# Side-chain swaps in a minibinder against a bacterial short-chain dehydrogenase/reductase

The starting design was a 70-residue minibinder that lay against the C-terminal region of a bacterial enzyme of the short-chain dehydrogenase/reductase family. All structures and binding effects here were computed, and experiments might show otherwise.

Target sequence: MKAASVQAKTALVTGCSSGIGRAIAFQLRHQGWHVYPTARSEHDLAHLRSHGFQALQLDVLDPSSIQDCVSSLARRCPSGIGALVNNAGIVIPGAVEDLSREDLSKQFEVNVFGLQELTNTLIPTLRHQGWGRIVHISSIFGVLTAPMVGGYCASKYALEALANAQRMELRGSGVALSLIEPGAIRSNLRSNAMKHLQNKLSTKHHFHSEYKQTLKKQTASNQQTGKRMQSPEIVARKVHHAIASNHPKRRYFVTSEAQLGAIASRALPDFLIDRLMQSITP

Starting binder sequence: GKEERRAAVVQELVDAFESFLKKIVEKNGDTPDIRELVRLMTIYFYRYLEKNADNDEFYWEDDDDYDDDL

Structure prediction before any mutation:
């Protein structure tokens, strides 16, 4: 994908309290970028600032917070804003029948509506510059669906559709939009997801025993996280390519396993996808 | 060159696919149902690779000499 050279090495990176977002902030700074990582809580902001970052407060659920963050960024970047990296996101797990309207609304407010509102708020600035990079941290679950994460999949599929459309609409602007689709990456996202699932144990569901089993497996997986999951630094290196290259890719599947998942979603008929997912999920 | 990088992309995908199939057999056992699943997945996987062998777009986002240096 052909894009204009970025003329200011400045980046706003959302959701940097831990995991992939934190790794992105550190990697980009190591590569010479002036990084403005965001977090929602003052505790996480203080932690980022203790590492020398000029961290900005951002709650993507709050339009005022979005406007304040963008205004602050503009004041700090008089030579322009080089990149926006949208990483903030949540997972609300459960069988689709056990996801309330409120669960689905919250899932979409964070992963879709808030992300897109922040992106749209920066678009006029980036178009006027004639250069800039937008990167969305999506997931292999934006192109492949699995049981027990159907609401999360739905939100990432929606993000993928909006990103594809906006990438086409940005053609000729000098601004590029890239999707990063990670597979299994070590992060706190899984821990937070399990807190939501634990709340479902207070009510009897058809899937009650599956929820118990999933929570049991999560405890074991946490003890082995460093041995089974890819390091978030692999994602951070792809983000750096997406914002620094004059030929950023439309998509970065991270790693070969994520690429196989994308192939499966395109190549397998539904009955095989169903059998495959039954064979690899708890 | 370009041909060698494309061959490396395909070989990496084939290796990952074979490793993934072994994990399926290890988790579920070598039963007739699992052998049929593996057989069908293999057919569709290689059919997909064949369909895309001459498709520059299949390799385009991964076939980028300028960006290997970043």
């Amino acid at each position: 994908m052909k894009a204009a050279s970025v003329q200011a090495k400045t980046a706003l990176v959302t959701g940097c309290s831990s995991g992939i977002g934190r790794a992105i902030a550190f990697q980009l700074r190591h590569q010479g970028w002036h990084v403005y990582p965001t977090a929602r809580s003052e505790h996480d902001l203080a932690h980022l600032r203790s590492h020398g970052f000029q961290a900005l407060q951002l709650d993507v659920l709050d339009p005022s917070s979005i406007q304040d963050c963008v205004s602050s960024l503009a004041r700090r970047c008089p030579s322009g804003i080089g990149a926006l990296v949208n990483n903030a996101g949540i997972v609300i797990p459960g069988a689709v029948e056990d996801l309330s309207r409120e669960d689905l609304s919250k899932q979409f407010e964070v992963n879709v509506f808030g992300l897109q509102e922040l992106t749209n708020t920066l678009i006029p600035t980036l178009r006027h510059q004639g250069w800039g990079r937008i990167v969305h941290i999506s997931s292999i679950f934006g192109v492949l669906t699995a049981p027990m994460v159907g609401g999360y999949c739905a939100s990432k599929y929606a993000l993928e559709a909006l990103a594809n459309a906006q990438r086409m609409e940005l053609r000729g602007s000098g601004v590029a939009l890239s999707l990063i689709e990670p597979g299994a990456i070590r992060s706190n996202l899984r821990s937070n997801a399990m807190k939501h699932l634990q709340n479902k144990l207070s009510t009897k569901h058809h899937f009650h025993s599956e929820y118990k089993q999933t929570l049991k497996k999560q405890t074991a997986s946490n003890q082995q996280t460093g041995k089974r999951m890819q390091s978030p630094e692999i994602v951070a290196r792809k983000v750096h390519h997406a914002i620094a290259s004059n030929h950023p890719k439309r998509r970065y599947f991270v790693t070969s396993e994520a690429q196989l998942g994308a192939i499966a979603s395109r190549a397998l008929p539904d009955f095989l996808i169903d059998r495959l997912m039954q064979s690899i999920t708890p | 060159g370009k041909e060698e990088r494309r061959a490396a992309v395909v070989q990496e995908l084939v290796d990952a696919f074979e490793s993934f199939l072994k994990k399926i057999v290890e988790k579920n056992g070598d039963t007739p149902d699992i052998r049929e699943l593996v057989r069908l997945m293999t057919i569709y996987f290689y059919r997909y690779l064949e369909k895309n062998a001459d498709n520059d777009e299949f390799y385009w986002e991964d076939d980028d000499d300028y960006d290997d240096d970043l």

Residues numbered up to 70 below are the binder's, and those above 200 are the target's. The binder's first two helices covered a largely hydrophobic, helical surface. On helix 1, L13 and F17 sat around target L260, while F20 and I24 met I280, and K27 and N28 hydrogen-bonded to the target backbone around S279. Helix 2 ran from D33 and L37 at target R275, through L40, M41, Y44 and F45, to Y48 at I263, R266 and A267. The acidic C-terminal segment reached target H241 and K249.

(1) M41→L improved predicted binding. On helix 2, the methionine had rested against target L276, whereas the leucine settled against L268. Leucine suits a helix and has fewer rotatable bonds than methionine, so it may have filled this leucine-rich patch at a lower cost in flexibility. The swap was carried forward.

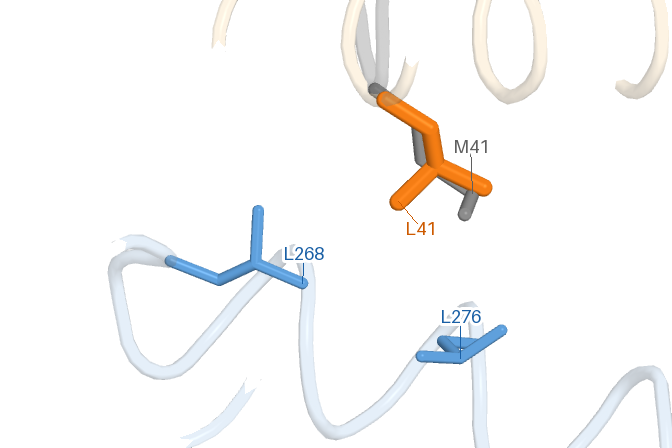
M41→L, with the old side chain in gray, the new one in orange, and target L268 and L276 in blue. The close-ups each come from a single predicted structure, whose polar contacts are dashed; the text counts only contacts that most of the models share.

(2) F17→I scored below the best design so far. The phenylalanine on helix 1 had packed against target L260, which the isoleucine only grazed. F20 picked up a contact with L260, but I24 lost I280 and E57 lost a salt bridge to R250. The smaller, β-branched side chain probably left a space that its neighbors could not fully make up, and F17 was retained.

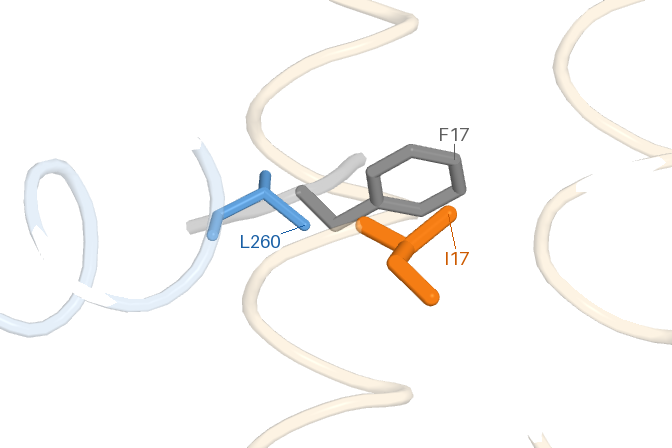
F17→I beside target L260.

(3) L13→V + L37→F was disfavored by the calculation. L13 had leaned on target L260, but the shorter valine scarcely reached Q259, L260 or I263. On helix 2, the phenylalanine extended the contact at R275 to L272 and L276, while nearby D33 traded its backbone hydrogen bond to R275 for a salt bridge. Either lost reach at position 13 or added bulk at 37 could have been responsible, and neither swap was kept.

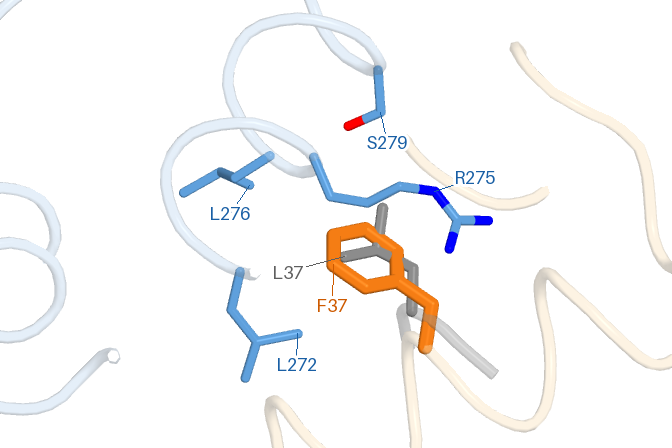
L37→F with target L272, R275, L276 and S279.

(4) N28→Q + D69→Y was predicted to be deleterious. Like the asparagine, the glutamine on helix 1 lay against target S279 and hydrogen-bonded to its backbone. Position 69, in the binder's tail, made no lasting contact with the target as either residue. The contacts did not explain the decline, and the pair was dropped.

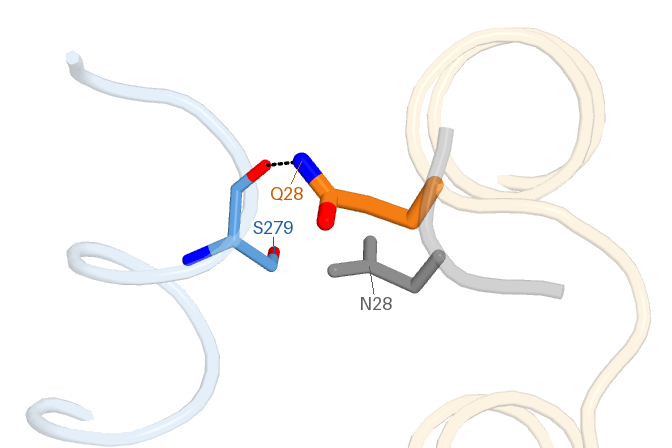
N28→Q next to target S279.

(5) F45→N greatly reduced predicted binding. In the best design so far, this helix 2 ring covered target L260 and I263, and with asparagine the binder could no longer be placed reliably. A small polar amide is a poor partner for two aliphatic side chains, which suggested that the middle of the interface depended on hydrophobic bulk here. F45 stayed.

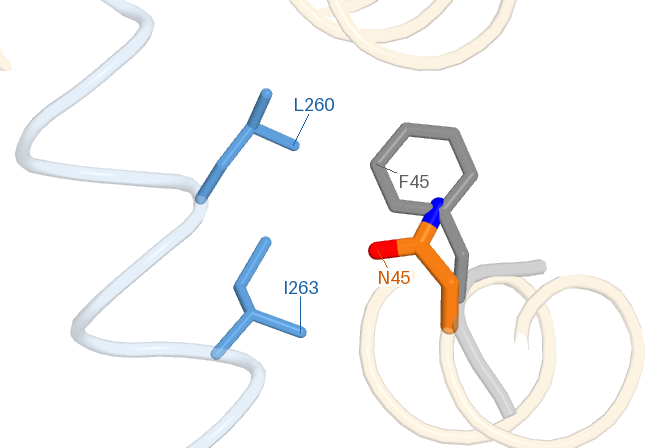
F45→N with target L260 and I263.

(6) F20→L + K27→M was predicted to be beneficial. On helix 1, the leucine preserved the phenylalanine's contacts with target L276 and I280, and the methionine replaced the lysine's hydrogen bond to the T281 backbone with packing against I280. Elsewhere, A16 reached L260 and D62 formed a salt bridge with K238, although F45 parted from I263. More nonpolar cover for I280 was a plausible cause, but neither swap was tested alone. Both were carried forward with L41.

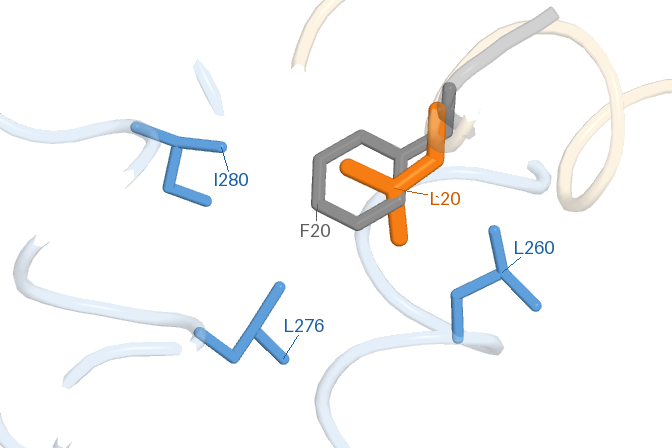
F20→L among target L260, L276 and I280.

(7) I24→Q + Y48→V scored far below the best design so far. I24 on helix 1 had touched target I280, and Y48 on helix 2 had lain over I263 and A267. The variant yielded no dependable binding arrangement. It made one contact residue polar and shrank another at the opposite end of the hydrophobic surface, so either loss, or both, may have unseated the binder. Neither swap was adopted.

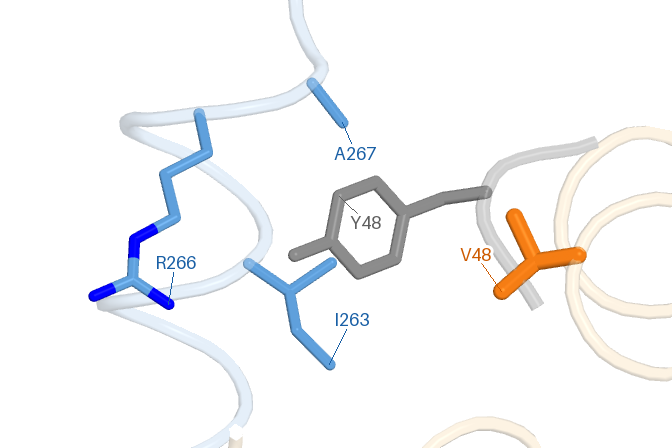
Y48→V with target I263, R266 and A267, the variant overlaid on the earlier design's pose.

(8) L20→W was predicted to be harmful. The tryptophan kept the leucine's contacts with target L276 and I280 and added L260. Farther away, D62 lost K238 and H241, and D64 took over the salt bridge to K238. The broader local contact brought no net benefit, perhaps because the large indole disturbed the fit of the surrounding helices. L20 was retained.

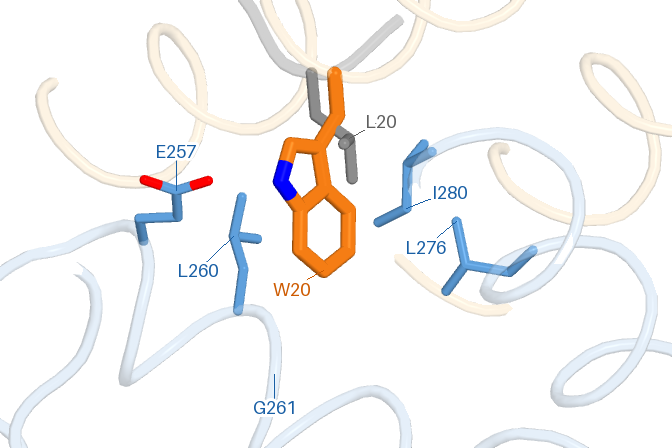
L20→W with target E257, L260, G261, L276 and I280.

(9) With L13→N, predicted binding was reduced. At this stage the leucine packed against target Q259 and I263, whereas the asparagine only brushed these residues, S256 and L260. D62 again lost K238 and H241. As with valine in variant 3, a smaller side chain fell short of the surface, which suggested a need for leucine's nonpolar reach. L13 stayed.

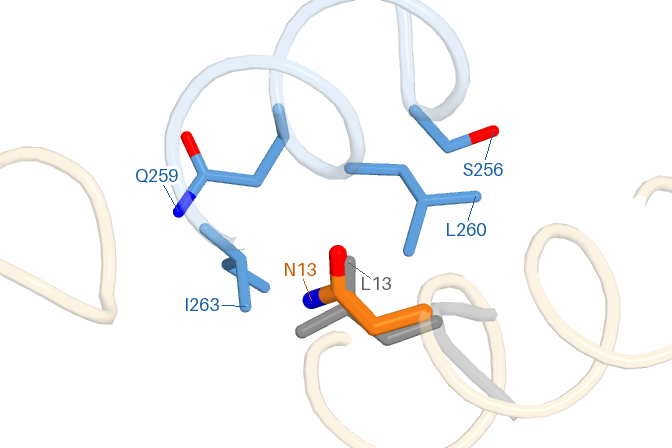
L13→N facing target S256, Q259, L260 and I263.

(10) E12→D was predicted to be neutral. This helix 1 position lay at the rim of the interface, where glutamate and aspartate alike made only glancing contact with target S256. Shortening the side chain while keeping its charge apparently disturbed little, and the best design so far kept E12.

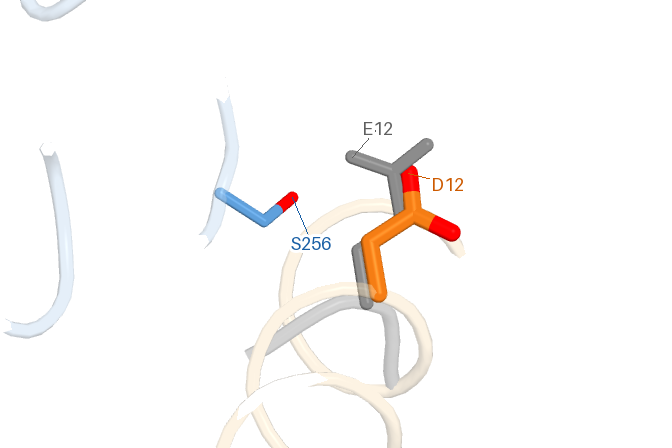
E12→D near target S256.

(11) E12→T left predicted binding essentially unchanged. The threonine also just skimmed target S256, so the negative charge at this position seemed dispensable. The contacts of D62 with K238 and H241 disappeared without evident cost, making their loss an unlikely explanation for variants 8 and 9. The swap was not taken up.

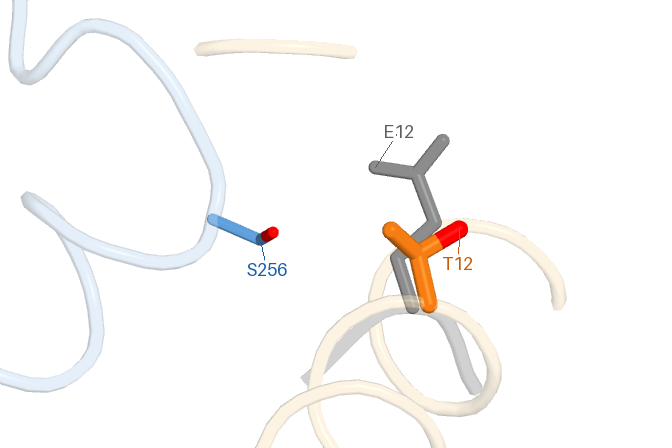
E12→T near target S256.

(12) D33→E was strongly disfavored by the calculation. The backbone of D33, at the start of helix 2, had hydrogen-bonded to target R275, whereas the glutamate held no stable contact. L20 also lost I280, and new links from E57 to R250 and Y59 to K249 did not compensate. Because the charge was conserved, geometry was the likelier cause: aspartate often stabilizes the first turn of a helix and may have held the backbone in position for R275. D33 was retained.

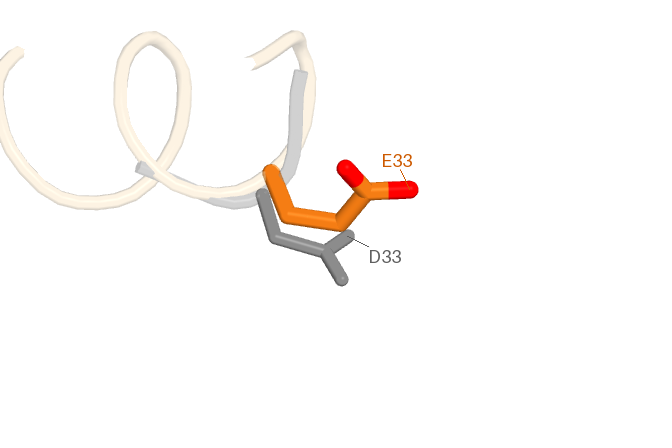
D33→E, with the old binder overlaid on the new pose and no target residue close enough to be drawn.

(13) N28→T + D33→Q was predicted to be highly deleterious. N28 had hydrogen-bonded to the backbone of target S279, and the D33 backbone to R275, but the variant could not be positioned with confidence. The two residues flank the turn between helices 1 and 2 and may have anchored it to the target. The result agreed with the sensitivity of position 33 in variant 12, although the threonine's share was unknown. Both swaps were discarded.

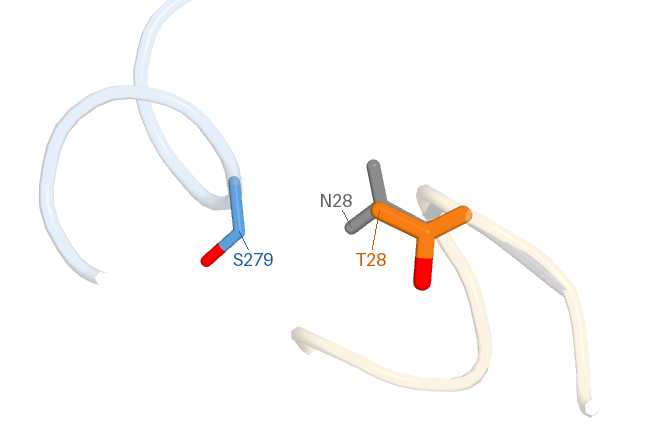
N28→T with target S279, the variant overlaid on the earlier design's pose.

(14) D62→F greatly improved predicted binding. The aspartate on helix 3 had formed a salt bridge with target K238 and touched H241 and K249. The phenylalanine occupied a different site, against F253, Q259, A262 and I263, with a backbone hydrogen bond to Q259. The binder shifted as well: F45 moved from L260 to I263, Y48 gained R266 and W60 gained K249, while L20 left L276 and I280. Burying a ring in this mostly nonpolar site probably outweighed the lost contacts. This variant became the best design so far.

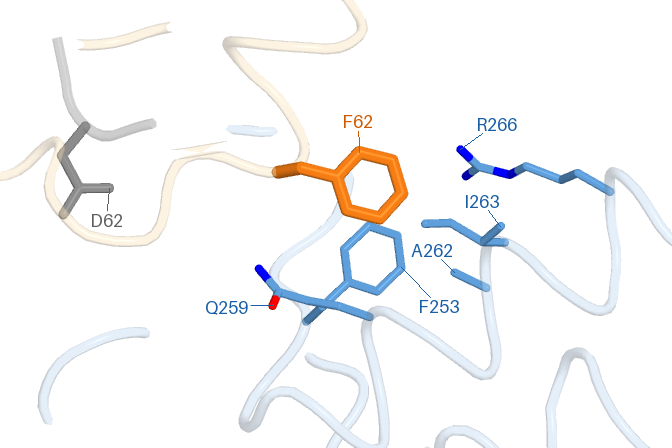
D62→F with target F253, Q259, A262, I263 and R266, the old binder overlaid on the new pose.

(15) F62→L scored below the best design so far. The leucine kept the backbone hydrogen bond and packing at target Q259 but did not engage F253, A262 or I263. Helix 1 regained contacts with L260 and L276, while F45 lost I263 and Y48 lost R266. Hydrophobic character alone therefore seemed insufficient, and the site appeared to reward the size and flat face of the ring. F62 stayed.

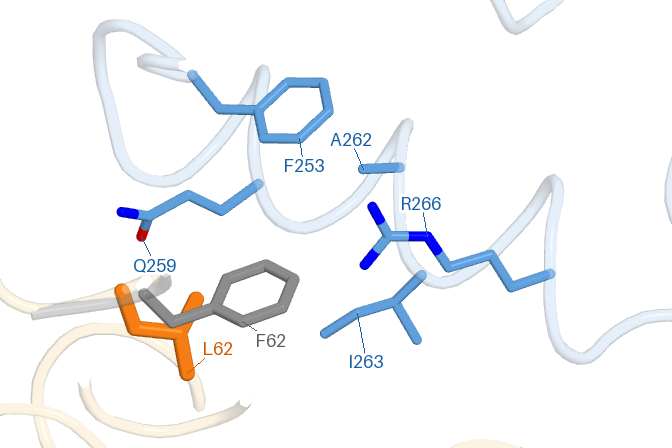
F62→L with target F253, Q259, A262, I263 and R266.

(16) Y48→R sharply reduced predicted binding. The tyrosine had rested on target I263, R266 and A267, and the arginine kept I263 and A267 but lost R266. The penalty was large for so modest a change in contacts. It may have come from placing a positive charge beside R266 while removing the ring that covered the adjacent nonpolar surface. Y48 was retained.

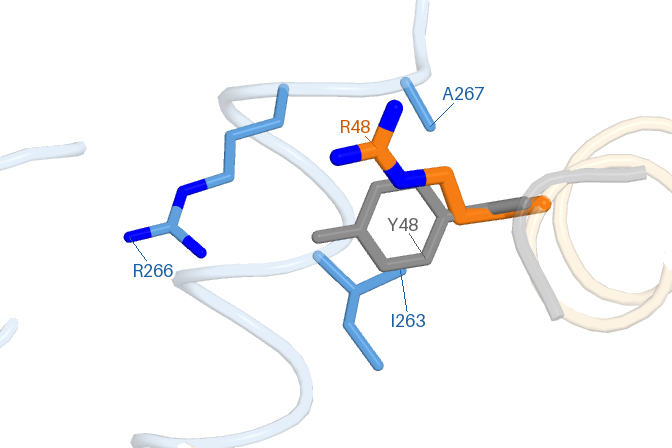
Y48→R beside target I263, R266 and A267.

(17) D33→Y + Y48→R was predicted to be very harmful. The swaps replaced the residue whose backbone bonded to target R275 and the ring that covered I263, R266 and A267, and no reliable placement emerged. Y48→R had been costly by itself, so the effect of the tyrosine at position 33 could not be separated, though changing both ends of helix 2 may have compounded the loss. Neither swap was kept.

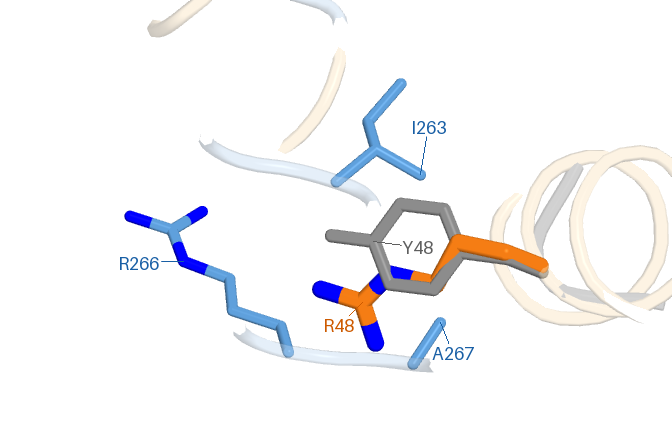
Y48→R in the double variant, with target I263, R266 and A267.

The best design overall was variant 14, which carried F20→L + K27→M + M41→L + D62→F. It scored far above the starting design, and its interface was predicted with confidence.

Final binder sequence: GKEERRAAVVQELVDAFESLLKKIVEMNGDTPDIRELVRLLTIYFYRYLEKNADNDEFYWEFDDDYDDDL

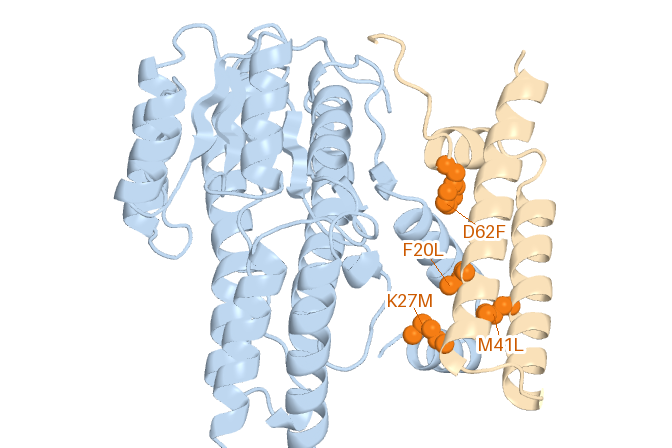
The final complex, with the target in pale blue, the binder in pale orange and the side chains that differ from the start as orange spheres.

Against this target, the predictions favored nonpolar cover along the surface from L260 to I280, with aromatic rings gathered around I263. Binder F45, Y48 and F62 supplied those rings, and F62 extended the interface to target F253 and A262. Around them, the preferred side chains were leucine at 13 and 41, phenylalanine at 17, and leucine at 20 paired with methionine at 27. Near target R275 and S279, the calculation favored keeping aspartate at 33 and, on the weaker evidence of paired swaps, asparagine at 28. Position 12 tolerated both alternatives tried. The changes to avoid, by these predictions, were small polar residues at 13 or 45, aliphatic replacements for the rings at 17 or 62, tryptophan at 20, a longer side chain at 33, and a positive charge at 48 next to target R266.